The starting design is an antibody Fv modelled against a DUF1801 domain-containing protein from a Chloroflexia bacterium. Every structure and outcome described here comes from computation, not from measurement.

Starting design: VH: EVQLVESGGGLVQPGGSLRLSCAASGYTFTDYAIHWVRQAPGKGLEWIGGIDPKFMGTIFSPKFKGRFTISADTSKNTAYLQMNSLRAEDTAVYYCARLGSLSKFDYWGQGTLVTVSS VL: DIQMTQSPSSLSASVGDRVTITCRASSSISSLLLHWYQQKPGKAPKLLIYSASTLQSGVPSRFSGSRSGTDFTLTISSLQPEDFATYYCQQTKKGYTFGQGTKVEIK

Target: MVLPARQPTDLGAVFAAYRPILEPYIARMTVIQDNERGLYLNTRSVMKNRQPLFFASIAINKNYVSFHLFPVYMYPDLLDGFEDLAKRMQGASCFNFRKVDPDQVEGMRALVAAGYRRLETEGDIASDGGQPRQSETSGPSGP

Predicted starting complex, target first:
């Protein structure tokens, strides 16, 4: 069934569809924004440049909902197996959505989970039972 | 059209410092990371690091951590490379590049020459 | 810590020749994260092929890219005088490191 393309501006519904992806992480993060226009989460780690280590955000913009996932900038190999989402990226860590596609929602949910686990295994954030390792936002580890 | 313009290169003494600028135009500055890549005379491309100017997060090649820092000023649509304790081996053309989707460098500046010499 | 080794380091070929440049990764990387750049003398690098095989807009169809295991290949099917340049592969799985480059000289 082909639906009319008359609802390009219902970004509130798009935001409402994607926001639940980040809600499970709120309790373990620093919340910078949480309102009807956006959700913005930092980890509790600080980078060597003294900036908080950003985790993810979802925000309503003029023409789309933007979903930023900073682990993808740190570890681009997280995109392996997410080629459809990867083609939608803008910049290093941003995915822009103008409509709700259930496959894309589930893809983002999986990618966020993979990103969070990667931060844990790399020592960028604390494991549930451990102390955080020194946090840093470098590319591949060097010597 | 997307444009990146480096500036701030020049002659500097060993041990000195220099700040390079990358002025961006033709796109929304905070939507894309800016990376720095250098090329010594007659040599290949060497990645330095980058910044996501929306979140001010940086990543670096391990080789350049400590002496080089990267920052951005969103009011000027400009990224910066601060280089300290410069050595002769830092002599190179310094490029900035925009990081597009799929982690590709889709636009490059023309480069600015830094010469470290007594 | 992924090393990208290009071969050959340089080559000379005639206009019309088929040219092949290989870039070998030290460990497995996704084709998604392997890119090729062209740099002409005195100029900035220019994106040529991204994600191993996708041509950037405006790149002539004589350029192509492919993968076999950890070997990535750039092919120029019929070399033209304007193809005199140095070619770099780049991996972006761990950092943003380039191969050492392949200089193509036209005889």

Binder residues are marked heavy or light and numbered sequentially along each chain; unmarked residues are the target's. Heavy A33, H35, D52, I59 and L99 surround the target's Y73, while heavy F55 lies against Y40, F54 and H68. The heavy chain also meets the loop from M89 to A92, and the light chain covers P76, D77 and D80. Each trial alters the best design so far, called the parent.

Problem: Heavy D52 rests against F70 and Y73, and light L32 grazes L79 and A86. What does heavy D52Y with light L32E do?

Solution: Predicted affinity is lower. The tyrosine adds contacts with H68 and A92, and the glutamate meets E83. A crowded ring or the pairing of two acids could be responsible.

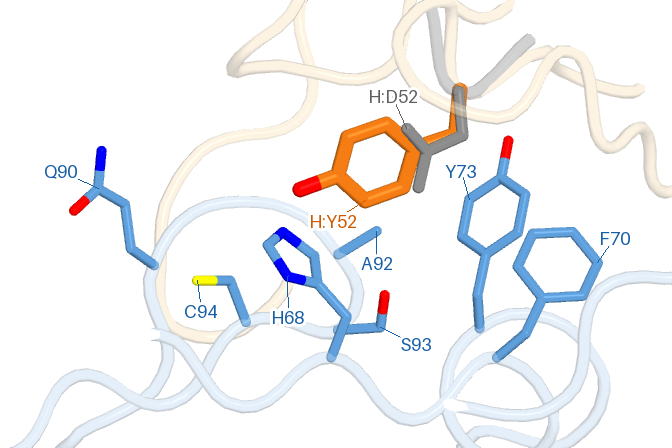
Heavy D52Y near H68, F70, Y73 and A92, with the old side chain gray, the new one orange and target residues blue. Here and below, any dashes link polar atoms that lie close in one sampled model; the text follows the consensus of the predictions, so the two can differ.

Problem: Heavy I59 leans on Y73, and heavy S103 just reaches P76. How does heavy I59S/S103I fare?

Solution: It has far lower predicted affinity. The new isoleucine touches P76 and L79, but the serine meets G139 instead of Y73, and the heavy I51 backbone loses its hydrogen bond to Y73. Loosening the hold on that ring probably outweighs the gains.

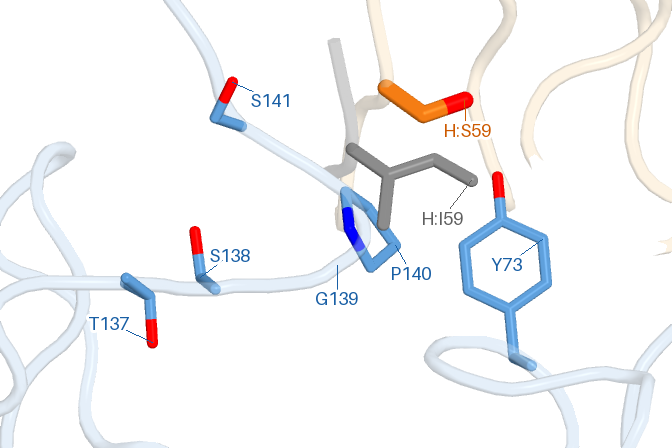
Heavy I59S with Y73 and the stretch from T137 to S141.

Problem: Heavy L99 contacts Y73 and A92, and light L33 covers P76 and D77. What follows from heavy L99V with light L33S?

Solution: Predicted affinity drops. The valine only brushes A92, and the serine hardly reaches D80. Uncovering P76 may contribute, though the two effects cannot be separated.

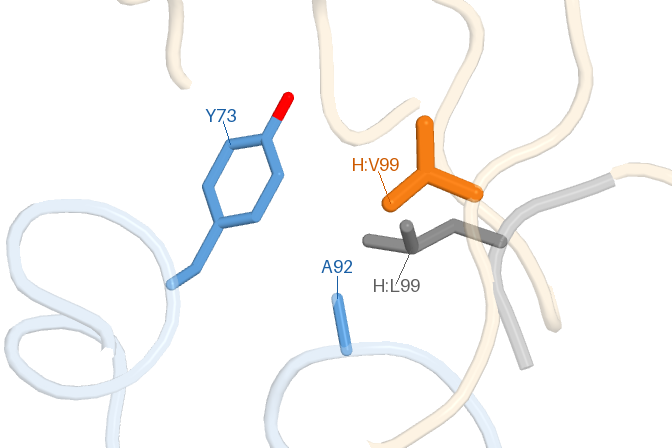
Heavy L99V beside Y73 and A92.

Problem: Heavy S101 sits against M89, and heavy L102 against A86. What about heavy S101T/L102Y?

Solution: Predicted affinity is much lower. Both contacts survive, and the threonine adds Q90 and a backbone hydrogen bond with G91, so the contacts leave the loss unexplained.

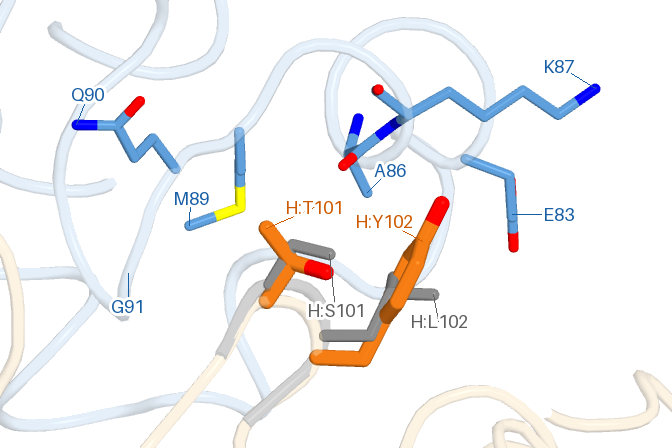
Heavy S101T/L102Y with A86, M89, Q90 and G91.

Problem: Light K93 lies against D77. What is the effect of light K93H?

Solution: Predicted affinity is higher, and this design becomes the parent. The histidine keeps the contact and forms a backbone-to-backbone hydrogen bond with D77, while heavy F60 gains P140. The compact ring may let the loop settle into a position suited to that bond.

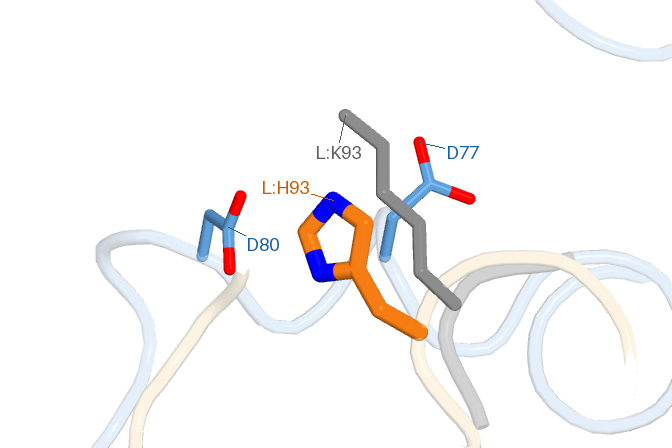
Light K93H beside D77 and D80.

Problem: Heavy F55 now touches Y40, F54, H68 and F70, and light H93 bonds to D77. How does heavy F55I with light H93R compare?

Solution: The pair gives far lower predicted affinity, and the binder shifts on the target. Arginine forms salt bridges with D77 and D80 but loses the backbone bond, while isoleucine gives up H68. Either loss may matter, and the new charge pairs do not rescue the design.

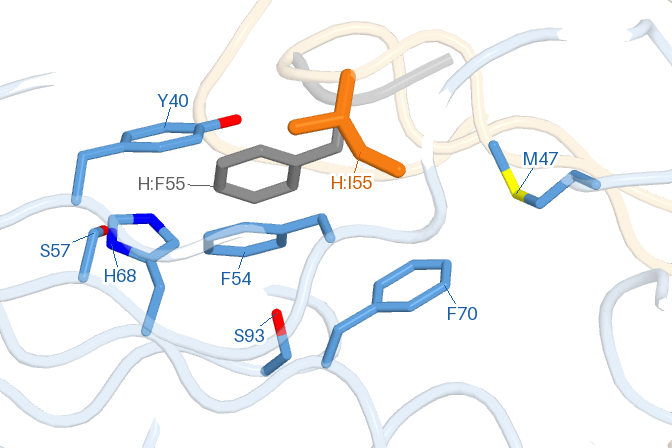
Heavy F55I among Y40, F54, H68 and F70.

Problem: Heavy L102 rests on A86. What happens with heavy L102E alone?

Solution: Predicted affinity falls. The glutamate finds no lasting partner, heavy F55 loses F70, and heavy F60 loses P140. The methyl group of A86 likely suits a nonpolar neighbour better than a charge.

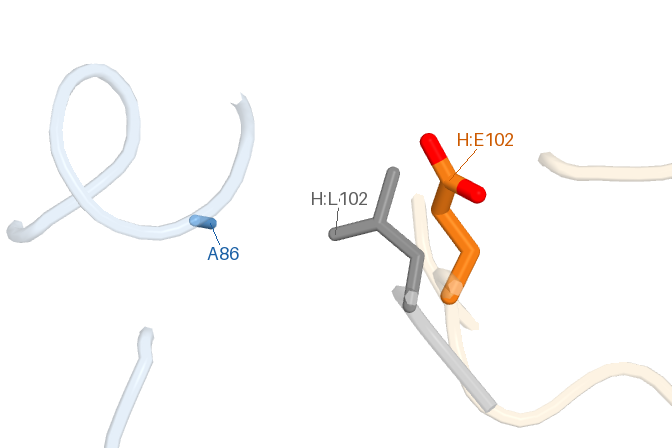
Heavy L102E next to A86.

Problem: Heavy G50 makes only glancing contact with Y73. What does heavy G50R bring?

Solution: Predicted affinity is far lower. The complex cannot be modelled reliably, so the new contacts are unknown. There is probably no room for a long, charged side chain beside Y73.

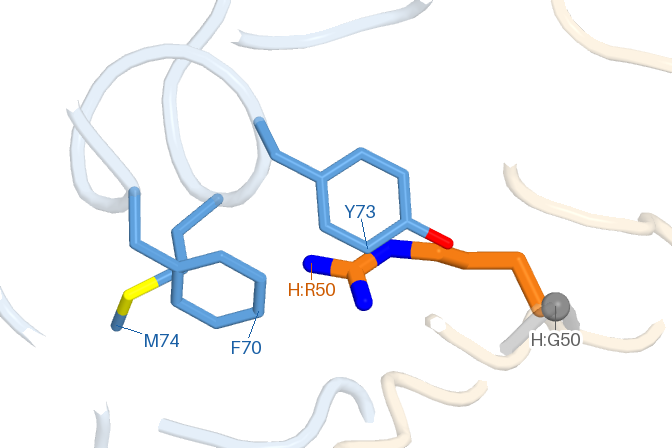
Heavy G50R laid onto the parent's pose, with F70, Y73 and M74.

Problem: Heavy L99 touches Y73 and A92, and heavy S101 touches M89. Where does heavy L99R/S101V lead?

Solution: It leads to lower predicted affinity. Arginine keeps both contacts and hydrogen bonds to the backbone of G91 and A92, and valine adds Q90, but heavy F55 loses F70. Burying a positive charge may cost more than the bonds repay.

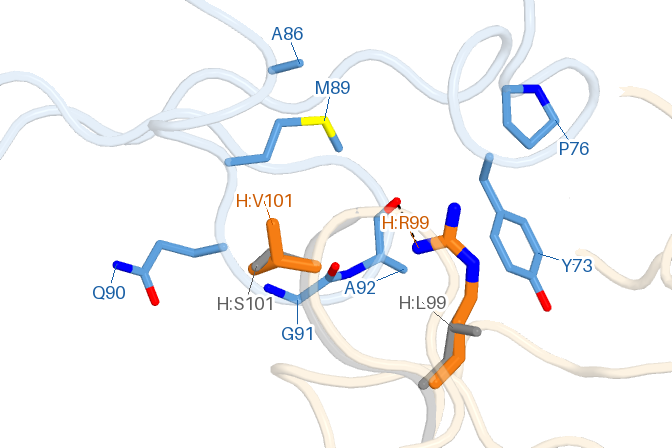
Heavy L99R/S101V with Y73 and the loop from M89 to A92.

Problem: Heavy D31 hydrogen bonds to Q90, and heavy D52 contacts F70 and Y73. What comes of heavy D31T/D52E?

Solution: Predicted affinity rises, and both changes join the parent. Threonine rests against Q90 without the bond, glutamate keeps F70 and Y73, and heavy F60 loses P140. The longer acid may fit better, but the contacts show no clear cause, and neither change is tested alone.

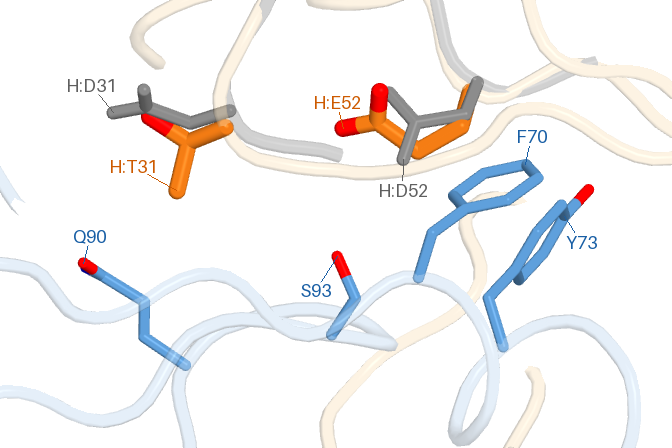
Heavy D31T/D52E with F70, Y73, Q90 and S93.

Problem: Light H93 touches D77 and bonds to its backbone. How does light H93L do?

Solution: Predicted affinity is much lower. Leucine still touches D77, but the backbone bond disappears and light S30 leaves D80. This suggests that histidine supports a loop geometry that packing alone does not.

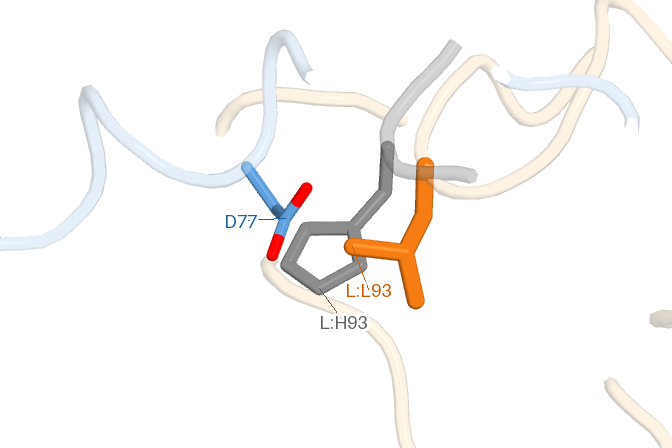
Light H93L beside D77.

Problem: Heavy G100 skims G91 and A92, and light T92 skims P76. What results from heavy G100F with light T92K?

Solution: The result is far lower predicted affinity. Lysine contacts P76 and bonds to the M74 backbone, while phenylalanine scarcely meets G91. Heavy E52 loses F70, light S30 loses D80 and light K94 loses D77, so the added bulk may unseat other parts of the interface.

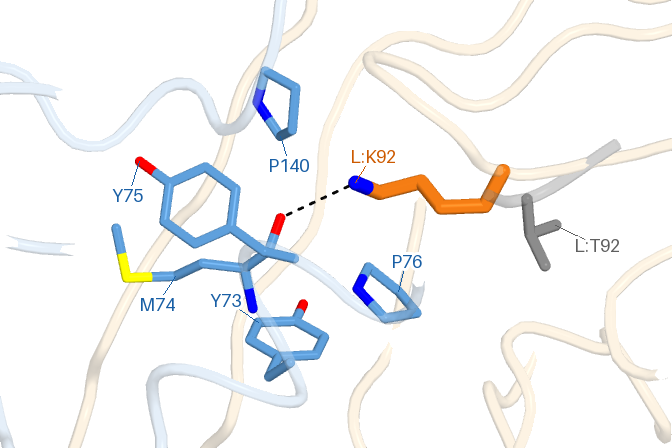
Light T92K near Y73, M74 and P76.

Problem: Heavy T31 lies against Q90, and light S30 against D80. What does heavy T31Y with light S30H yield?

Solution: Predicted affinity falls sharply. Tyrosine adds a hydrogen bond to Y64, and histidine bonds to D80 and E83, yet heavy E52 loses F70 and light K94 loses D77. Larger residues at the rim may prop the centre apart.

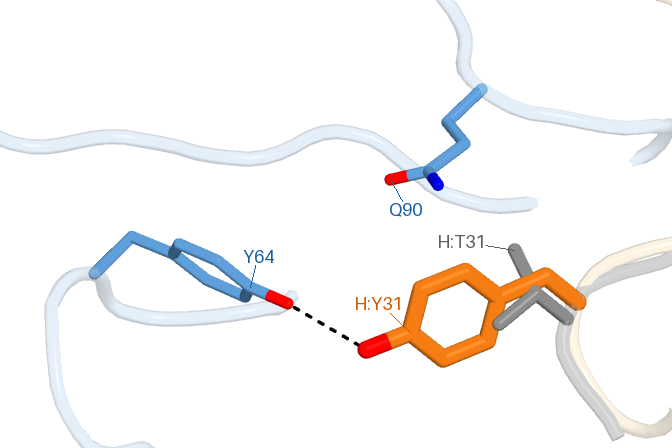
Heavy T31Y with Y64 and Q90.

Problem: Heavy H35 and heavy L99 both touch Y73, the histidine also through a hydrogen bond. What does heavy H35E/L99D do?

Solution: Predicted affinity is higher, and both changes are kept. Glutamate preserves the bond and contact with Y73, while aspartate only grazes Y73, G91 and A92. Heavy Y32 gains a hydrogen bond to Q90 and heavy E52 one to S93, though light S30 loses D80. Together the changes may seat the heavy chain more closely against that target loop.

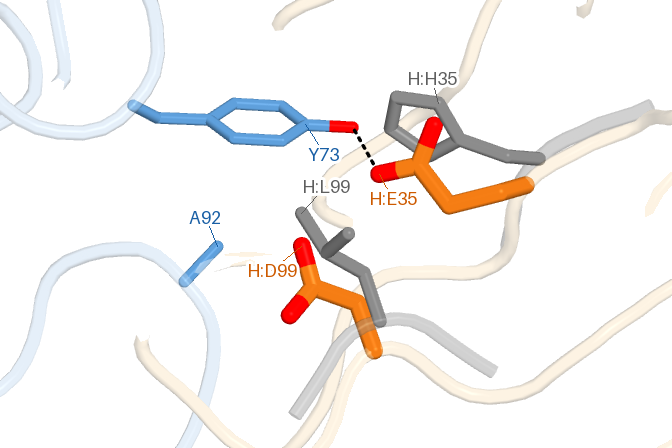
Heavy H35E/L99D beside Y73 and A92.

The best design carries heavy D31T/H35E/D52E/L99D and light K93H. Its predicted affinity is far higher than the starting design's, and its interface is modelled with confidence.

Final design: VH: EVQLVESGGGLVQPGGSLRLSCAASGYTFTTYAIEWVRQAPGKGLEWIGGIEPKFMGTIFSPKFKGRFTISADTSKNTAYLQMNSLRAEDTAVYYCARDGSLSKFDYWGQGTLVTVSS VL: DIQMTQSPSSLSASVGDRVTITCRASSSISSLLLHWYQQKPGKAPKLLIYSASTLQSGVPSRFSGSRSGTDFTLTISSLQPEDFATYYCQQTHKGYTFGQGTKVEIK

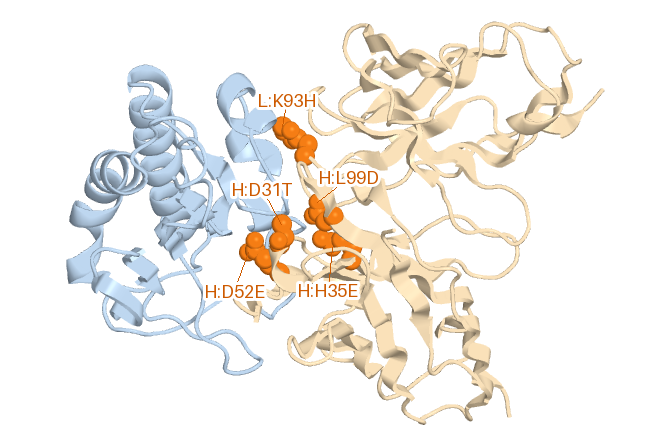
The final complex, with the target pale blue, the binder pale orange and side chains that differ from the start as orange spheres.

The predictions favor a close fit around Y73: alanine at heavy 33, glycine at heavy 50, isoleucine at heavy 59 and a hydrogen-bond partner at heavy 35. Acids at heavy 35, 52 and 99 and threonine at heavy 31 do well, though only tested in pairs. Heavy 55 seems best left aromatic against Y40, F54 and H68, and heavy 102 as leucine against A86. At light 93, histidine, with its backbone bond to D77, is preferred over lysine or leucine.

They disfavor arginine near Y73, an acid facing A86 and, judging from paired changes, bulky rings at heavy 31, 52, 100 or 102. Extra hydrogen bonds and salt bridges do not reliably raise predicted affinity when they come with larger side chains that disturb the existing fit.